# Minibinder design review: precorrin-3B synthase

The target is precorrin-3B synthase from Actinomycetes: MPDAARTRRDRCPGVLRPWSADDGLLVRLRLVGGRLPADSLLALTNVSEEYGTGRVHVTGRANLQLRGLPGDRGNLLPEVRRALEETGLLPSPTHELVRNIMVSPCTGQQATGGGRADLRPLASQLDTMLCSVPRRAELPGRFLFVLDDGRGDLLDRSCDLGLVALDERLAQLRLGEDWGPVLPLDEAPAALLRFADEFLDRRGQGPTAPWHVAELTEPLAEPSPPDTRLPRPSPPLPYGPVPGGGFHMRITDRGLGRDAVEDLTGRASDAGHGELVVTPWRGALVPGEAR

The starting binder: HPELLRLIDRDMDRFYRRIYGNGDPEEITREFRRVSRNLIREVDRRVRGVNREILDAAREFVEDYREFDDDDYWEVKILLIRLAR

This is the structural model for those sequences.
Amino acid sequence: MPDAARTRRDRCPGVLRPWSADDGLLVRLRLVGGRLPADSLLALTNVSEEYGTGRVHVTGRANLQLRGLPGDRGNLLPEVRRALEETGLLPSPTHELVRNIMVSPCTGQQATGGGRADLRPLASQLDTMLCSVPRRAELPGRFLFVLDDGRGDLLDRSCDLGLVALDERLAQLRLGEDWGPVLPLDEAPAALLRFADEFLDRRGQGPTAPWHVAELTEPLAEPSPPDTRLPRPSPPLPYGPVPGGGFHMRITDRGLGRDAVEDLTGRASDAGHGELVVTPWRGALVPGEAR
Amino acid sequence: HPELLRLIDRDMDRFYRRIYGNGDPEEITREFRRVSRNLIREVDRRVRGVNREILDAAREFVEDYREFDDDDYWEVKILLIRLAR
Repeated sequence: MPDAARTRRDRCPGVLRPWSADDGLLVRLRLVGGRLPADSLLALTNVSEEYGTGRVHVTGRANLQLRGLPGDRGNLLPEVRRALEETGLLPSPTHELVRNIMVSPCTGQQATGGGRADLRPLASQLDTMLCSVPRRAELPGRFLFVLDDGRGDLLDRSCDLGLVALDERLAQLRLGEDWGPVLPLDEAPAALLRFADEFLDRRGQGPTAPWHVAELTEPLAEPSPPDTRLPRPSPPLPYGPVPGGGFHMRITDRGLGRDAVEDLTGRASDAGHGELVVTPWRGALVPGEAR
Repeated sequence: HPELLRLIDRDMDRFYRRIYGNGDPEEITREFRRVSRNLIREVDRRVRGVNREILDAAREFVEDYREFDDDDYWEVKILLIRLAR
């Protein structure tokens, strides 16, 4: 497919569509709100040590990335693909490229303050509903859902569809660069996906089809005024100790090696839950003690 | 073009290191544009008969009105390396 229009197409990498980078194949593993079991990160580290660079990288969208992987004709070797699937980080191969859901990393962590609603169930529901409809796999790989739990830490992020919690029950939707309606949080996943389906209806086909809601010639809905309850933007979570006993480990461009992953895994075990949150600030958060 | 390939690798990797820990998307986007524009100019200048459509596609990615994304980095770097070979 060798023409200039191909370079403008959605080429976001995944396990089933790796990129040929200068050091081998590059894949991305998408996490709902950056959340994953610590054991899955350890398994992914094993894959990287055996087949790749031995490092696990993170992206600005809070996803994981491996590099230097072996392939044949631009595809992963079958044993590498199987090893990645066995990590548990590829729950929907058909929708892997579109599972782009960013969430306030500290959502549900009461001791951190600032959050107005726990968005973990909502984010999980959104992902399940996204992956349950085959057509939604046609969303561009750059299409992004952004869910701010009311602390304002994701207000400065561009999004295609999203929300900001106003309180434990209500959110205002984000529709590209516009504000959408205020509605109950428990209705939000369905509403967001109706707008995603409308985006698919409007984007059309072909190499210049819009990747983002903001590229549409008409807004998805009549813009609403921003609700007076919206929070002010807040800065990224600082690295280091987090209120409530958590820890936010900085991740550099060199990625995580085994020692760092074992440090994270040990912290998550000591906290009683075994969970990690990759953050959109090039870090890994170990939440404080689970309930 | 081995020297051009080294320049692309050096400048893109230097930029990539800067984005870790930086919380200002607008500054990152501006710096990406600056670095990428410079490299596109060098490819245009040094590679005789460069594929204009691929070069223009690289320009389009760096002029995107959205904030910088990791995919922009990889897309532009891969396109530049292809053009410089």

All structures and binding outcomes here are computed, not measured.

## Helix 1 and the approach to helix 4

Computationally, the mutant carrying F61L+D72R binds far less favorably than the starting design and has no reliable pose. Originally, binder F61 rests against target R8, and binder D72 forms a salt bridge with target R142. Arginine at 72 probably turns attraction into repulsion, though the smaller leucine may also contribute.

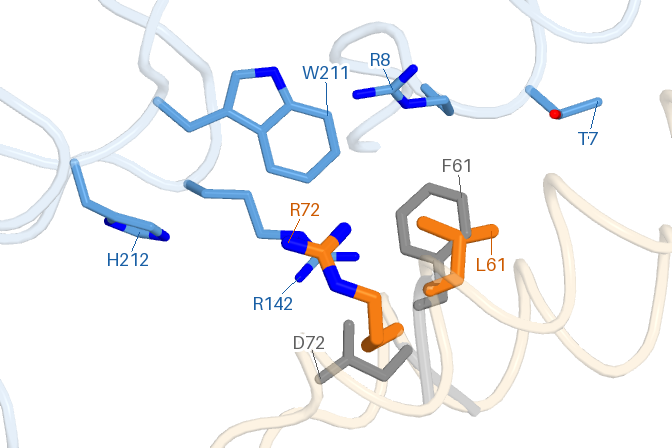
F61L+D72R overlaid on the earlier pose near target R8 and R142, with old side chains gray, new ones orange and target residues blue. Dashes in these pictures mark polar contacts in a single prediction; the text counts only contacts that most of the models share.

Consider Y20F+R66F. Predicted affinity falls far below that of the starting design, and the binder cannot be placed with confidence. Phenylalanine lacks the hydroxyl with which binder Y20 hydrogen-bonds to the backbone of target V58. At binder position 66, it removes a charge near target R61, but also a salt bridge to target D160. Either lost bond could matter.

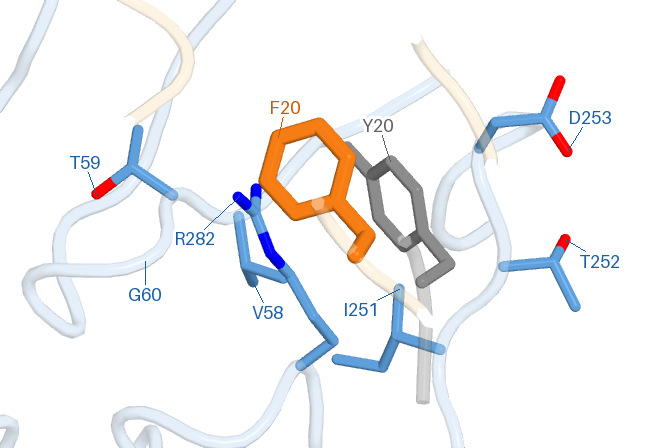
Y20F overlaid on the earlier pose, among target V58, T252, D253 and R282.

Y65H alone renders the binder far less potent in predicted binding, leaving its pose uncertain. The starting tyrosine, in the loop before helix 4, lies against target A214 and E215. A smaller, more polar ring may cover this surface poorly, although the contacts do not establish the cause.

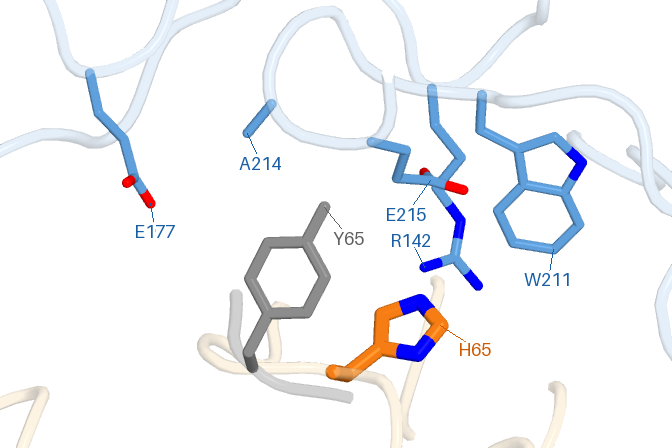
Y65H overlaid on the earlier pose, near target W211, A214 and E215.

Should E53Y+D69Y be made, recognition of the target is expected to deteriorate sharply, with no dependable pose. Binder E53 has no lasting target contact, whereas D69 pairs with target R61, so losing that salt bridge is the likelier cause. The starting design remains the best so far.

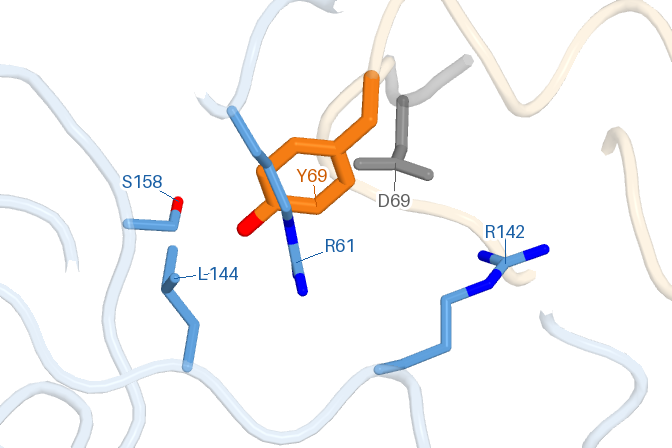
D69Y overlaid on the earlier pose, near target R61 and R142.

## The loop after helix 1

In the model, the mutant carrying G23H binds more favorably than the starting design, and the replacement is carried forward. Glycine makes no steady contact, while histidine fits against target P236, W281 and R282 and hydrogen-bonds to Y239 and the W281 backbone. A ring with polar nitrogens seems well suited to doing both jobs. Elsewhere, binder P25 now meets target D156, and binder D64 pairs with target R8.

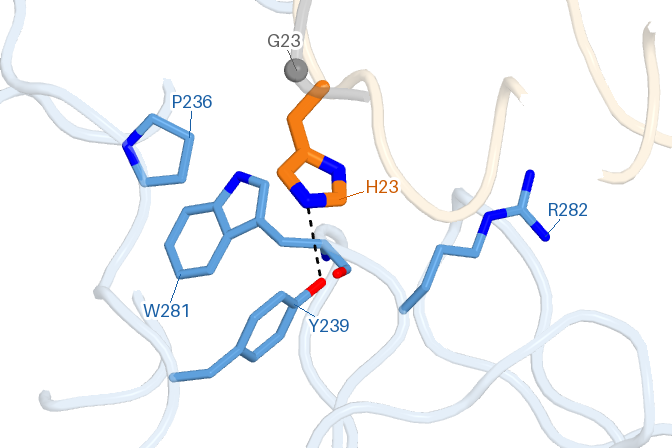
G23H with target P236, Y239, W281 and R282.

## Helices 3 and 4 along the basic surface

Consider D64G+E75D. Relative to the best design so far, predicted affinity is greatly lowered, and no convincing pose emerges. Glycine removes binder D64's salt bridges to target R6 and R8 and may loosen helix 3. Shortening binder E75 could also cost its contact with target W19. Neither replacement is kept.

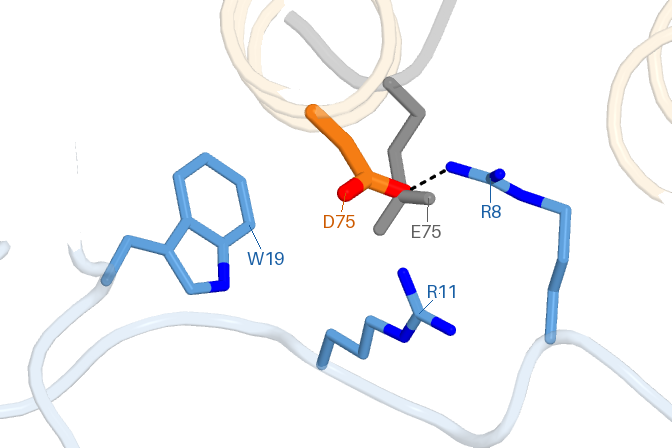
E75D with target R8, R11 and W19.

F61Q+D70E renders the binder less potent in the calculations and is set aside. Binder Q61 still lies against target R8 and adds a hydrogen bond to it, while binder E70 retains the aspartate's contacts with target T59, G60 and R282. These local contacts do not explain the decline. Binder Y20 does lose a hydrogen bond to target R282, so the longer acid may disturb their shared partner.

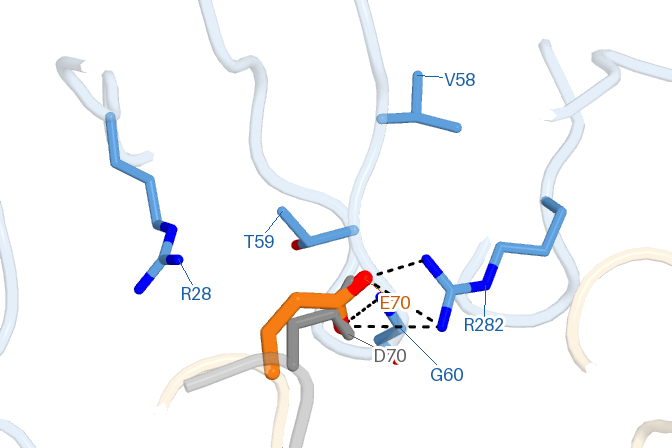
D70E with target T59, G60 and R282.

Should E67D+D71N be made, predicted recognition deteriorates greatly, so the G23H design stays ahead. Binder D67 preserves the glutamate's contacts with target S158. At binder position 71, however, salt bridges to target R28 and R142 give way to a hydrogen bond with R28, and contact with target W19 disappears. Neutralizing an acid between arginines is the likely cost, though binder Y20 and P25 also lose contacts.

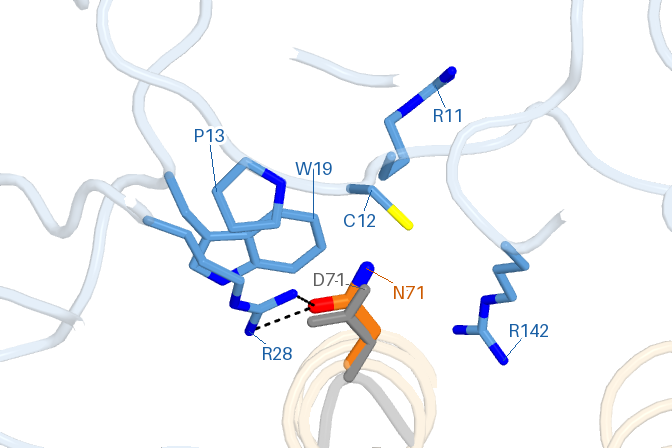
D71N with target C12, W19, R28 and R142.

Computationally, the mutant carrying E75I+I78T binds more favorably than the best design so far, and both replacements are kept. Both original residues touch target W19. Binder I75 now lies against target R11 as well, and binder T78 adds a hydrogen bond to W19 while staying in contact. A nonpolar side chain beside a small polar one appears to suit this tryptophan, but their contributions cannot be separated.

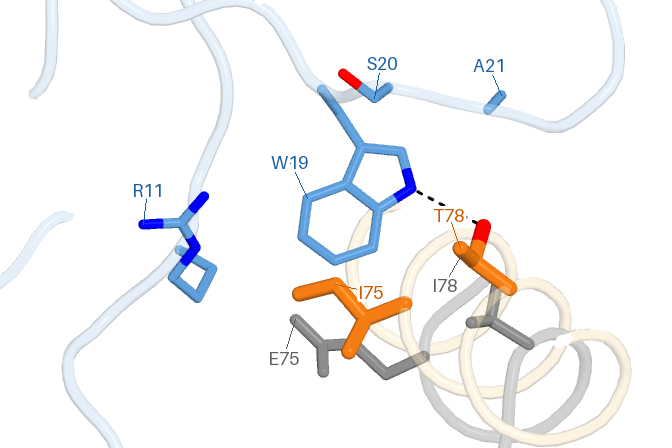
E75I+I78T with target R11, W19, S20 and A21.

## Helix 1 against target V58 and R282

Consider Y20R. Computed affinity drops far below that of the best design so far, with no trustworthy pose, and tyrosine stays. Its ring nestles against target I251, T252, D253 and R282, with hydrogen bonds to R282 and the V58 backbone. A flexible arginine probably fills this site poorly and brings positive charge too close to R282.

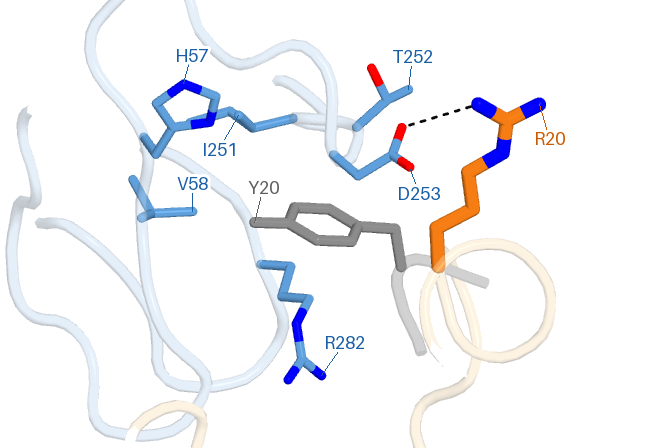
Y20R with target V58, I251, T252, D253 and R282.

## Helix 4 and the flanking contacts

F61Q+I81R renders the binder more potent in predicted binding, and both replacements are carried forward. Binder I81 merely touches target D22; arginine keeps that contact and adds a salt bridge, and binder R85 gains one to D22 too. Binder Q61 gives up the phenylalanine's contact with target W211 and only grazes target R11 and R142. Since F61Q also appears in a weaker mutant, charge pairing at D22 is the more plausible source of the gain, although I81R is not tested alone.

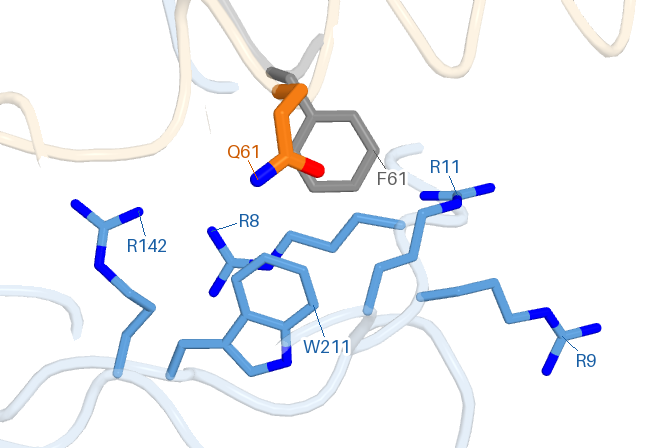
F61Q with target R11, R142 and W211.

Should D71E be made, recognition is predicted to continue essentially unaltered, so aspartate stays. Glutamate keeps the contact with target P13 and the salt bridge to R28, and also reaches target C12 and pairs with R142. Binder D69 meanwhile loses its salt bridge to target R61, perhaps offsetting the gain. Charge seems to matter more than length at position 71.

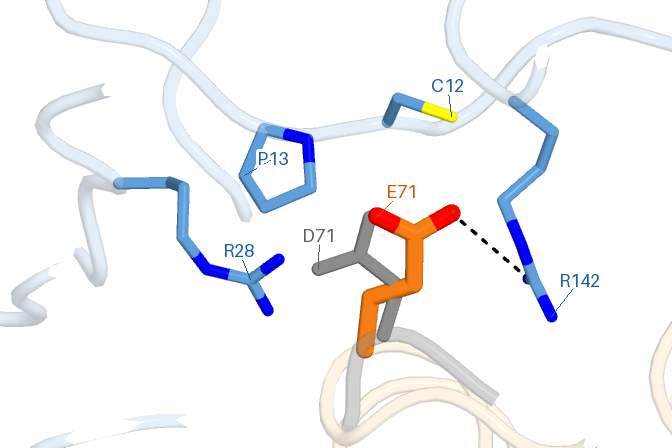
D71E with target C12, P13, R28 and R142.

In the model, the mutant carrying Y65E+I75Y binds comparably to the best design so far and is not adopted. Binder Y65 by now rests on target R142 and W211. Glutamate keeps both contacts, forms salt bridges with target R6, R8 and R142 and hydrogen-bonds to H212, but sits near the like charge of target E215. The new pairings may compensate for the lost ring in a way histidine cannot. Binder Y75 touches target R11 and W19, as isoleucine does.

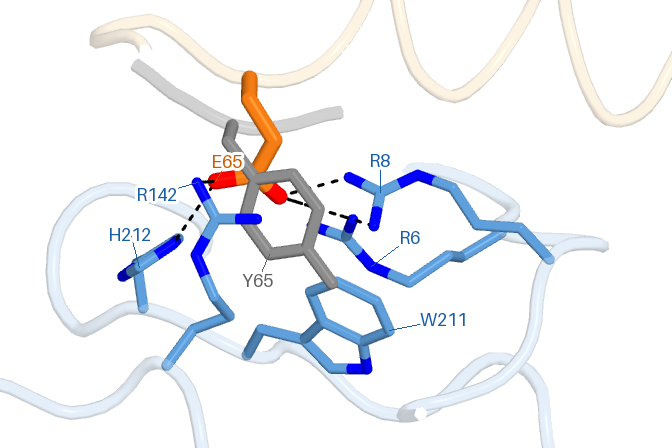
Y65E with target R6, R8, R142, W211 and H212.

Consider R17L+E60Q. Predicted affinity is neither clearly raised nor lowered, and neither replacement is kept. Binder L17 settles against target D253, which arginine only brushes. Binder Q60 trades the glutamate's hydrogen bonds with target T7 and R8 for others with target R11 and the R9 backbone, and touches W211. Binder Y20 loses its hydrogen bonds to target V58 and R282, so gains and losses may cancel.

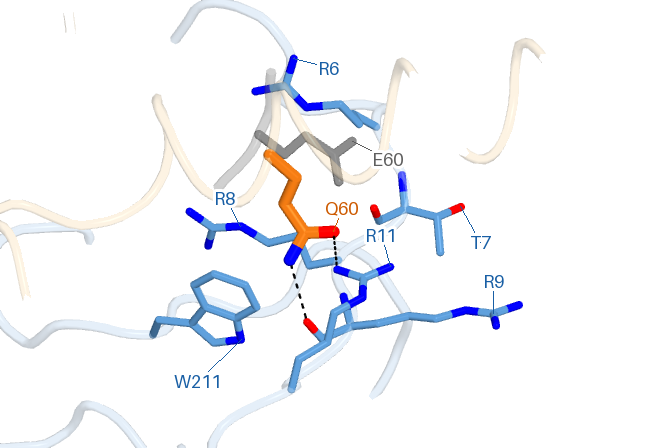
E60Q with target T7, R8, R9, R11 and W211.

## What the interface asks of a binder

The best design overall carries G23H+F61Q+E75I+I78T+I81R and is predicted to bind far better than the start: HPELLRLIDRDMDRFYRRIYGNHDPEEITREFRRVSRNLIREVDRRVRGVNREILDAAREQVEDYREFDDDDYWIVKTLLRRLAR

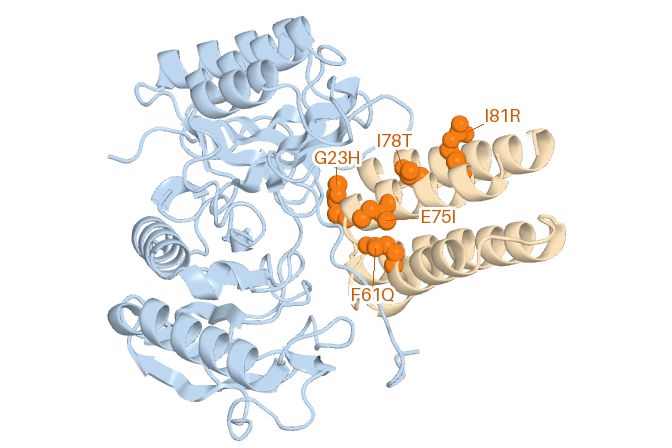
The whole final complex, with the target pale blue, the binder pale orange and the side chains that differ from the start as orange spheres.

The predictions favor a binder that meets this arginine-rich surface with acids, notably at positions 64 and 69 through 72, facing target R6, R8, R28, R61, R142 and R282. Either acid serves at 71, while aspartate is the safer choice at 70. Mutants that remove or reverse charges in this group fare far worse, although each carries a second replacement.

Around those acids, the predictions favor tyrosine at binder position 20 and histidine at 23, both combining ring contacts with hydrogen bonds near target R282. Binder position 65 takes tyrosine, or glutamate when accompanied by I75Y. Arginine at 20 and histidine at 65 are best avoided. Along helix 4, the favored arrangement is a bulky hydrophobic side chain at 75 with threonine at 78 against target W19, followed by arginines at 81 and 85 opposite target D22.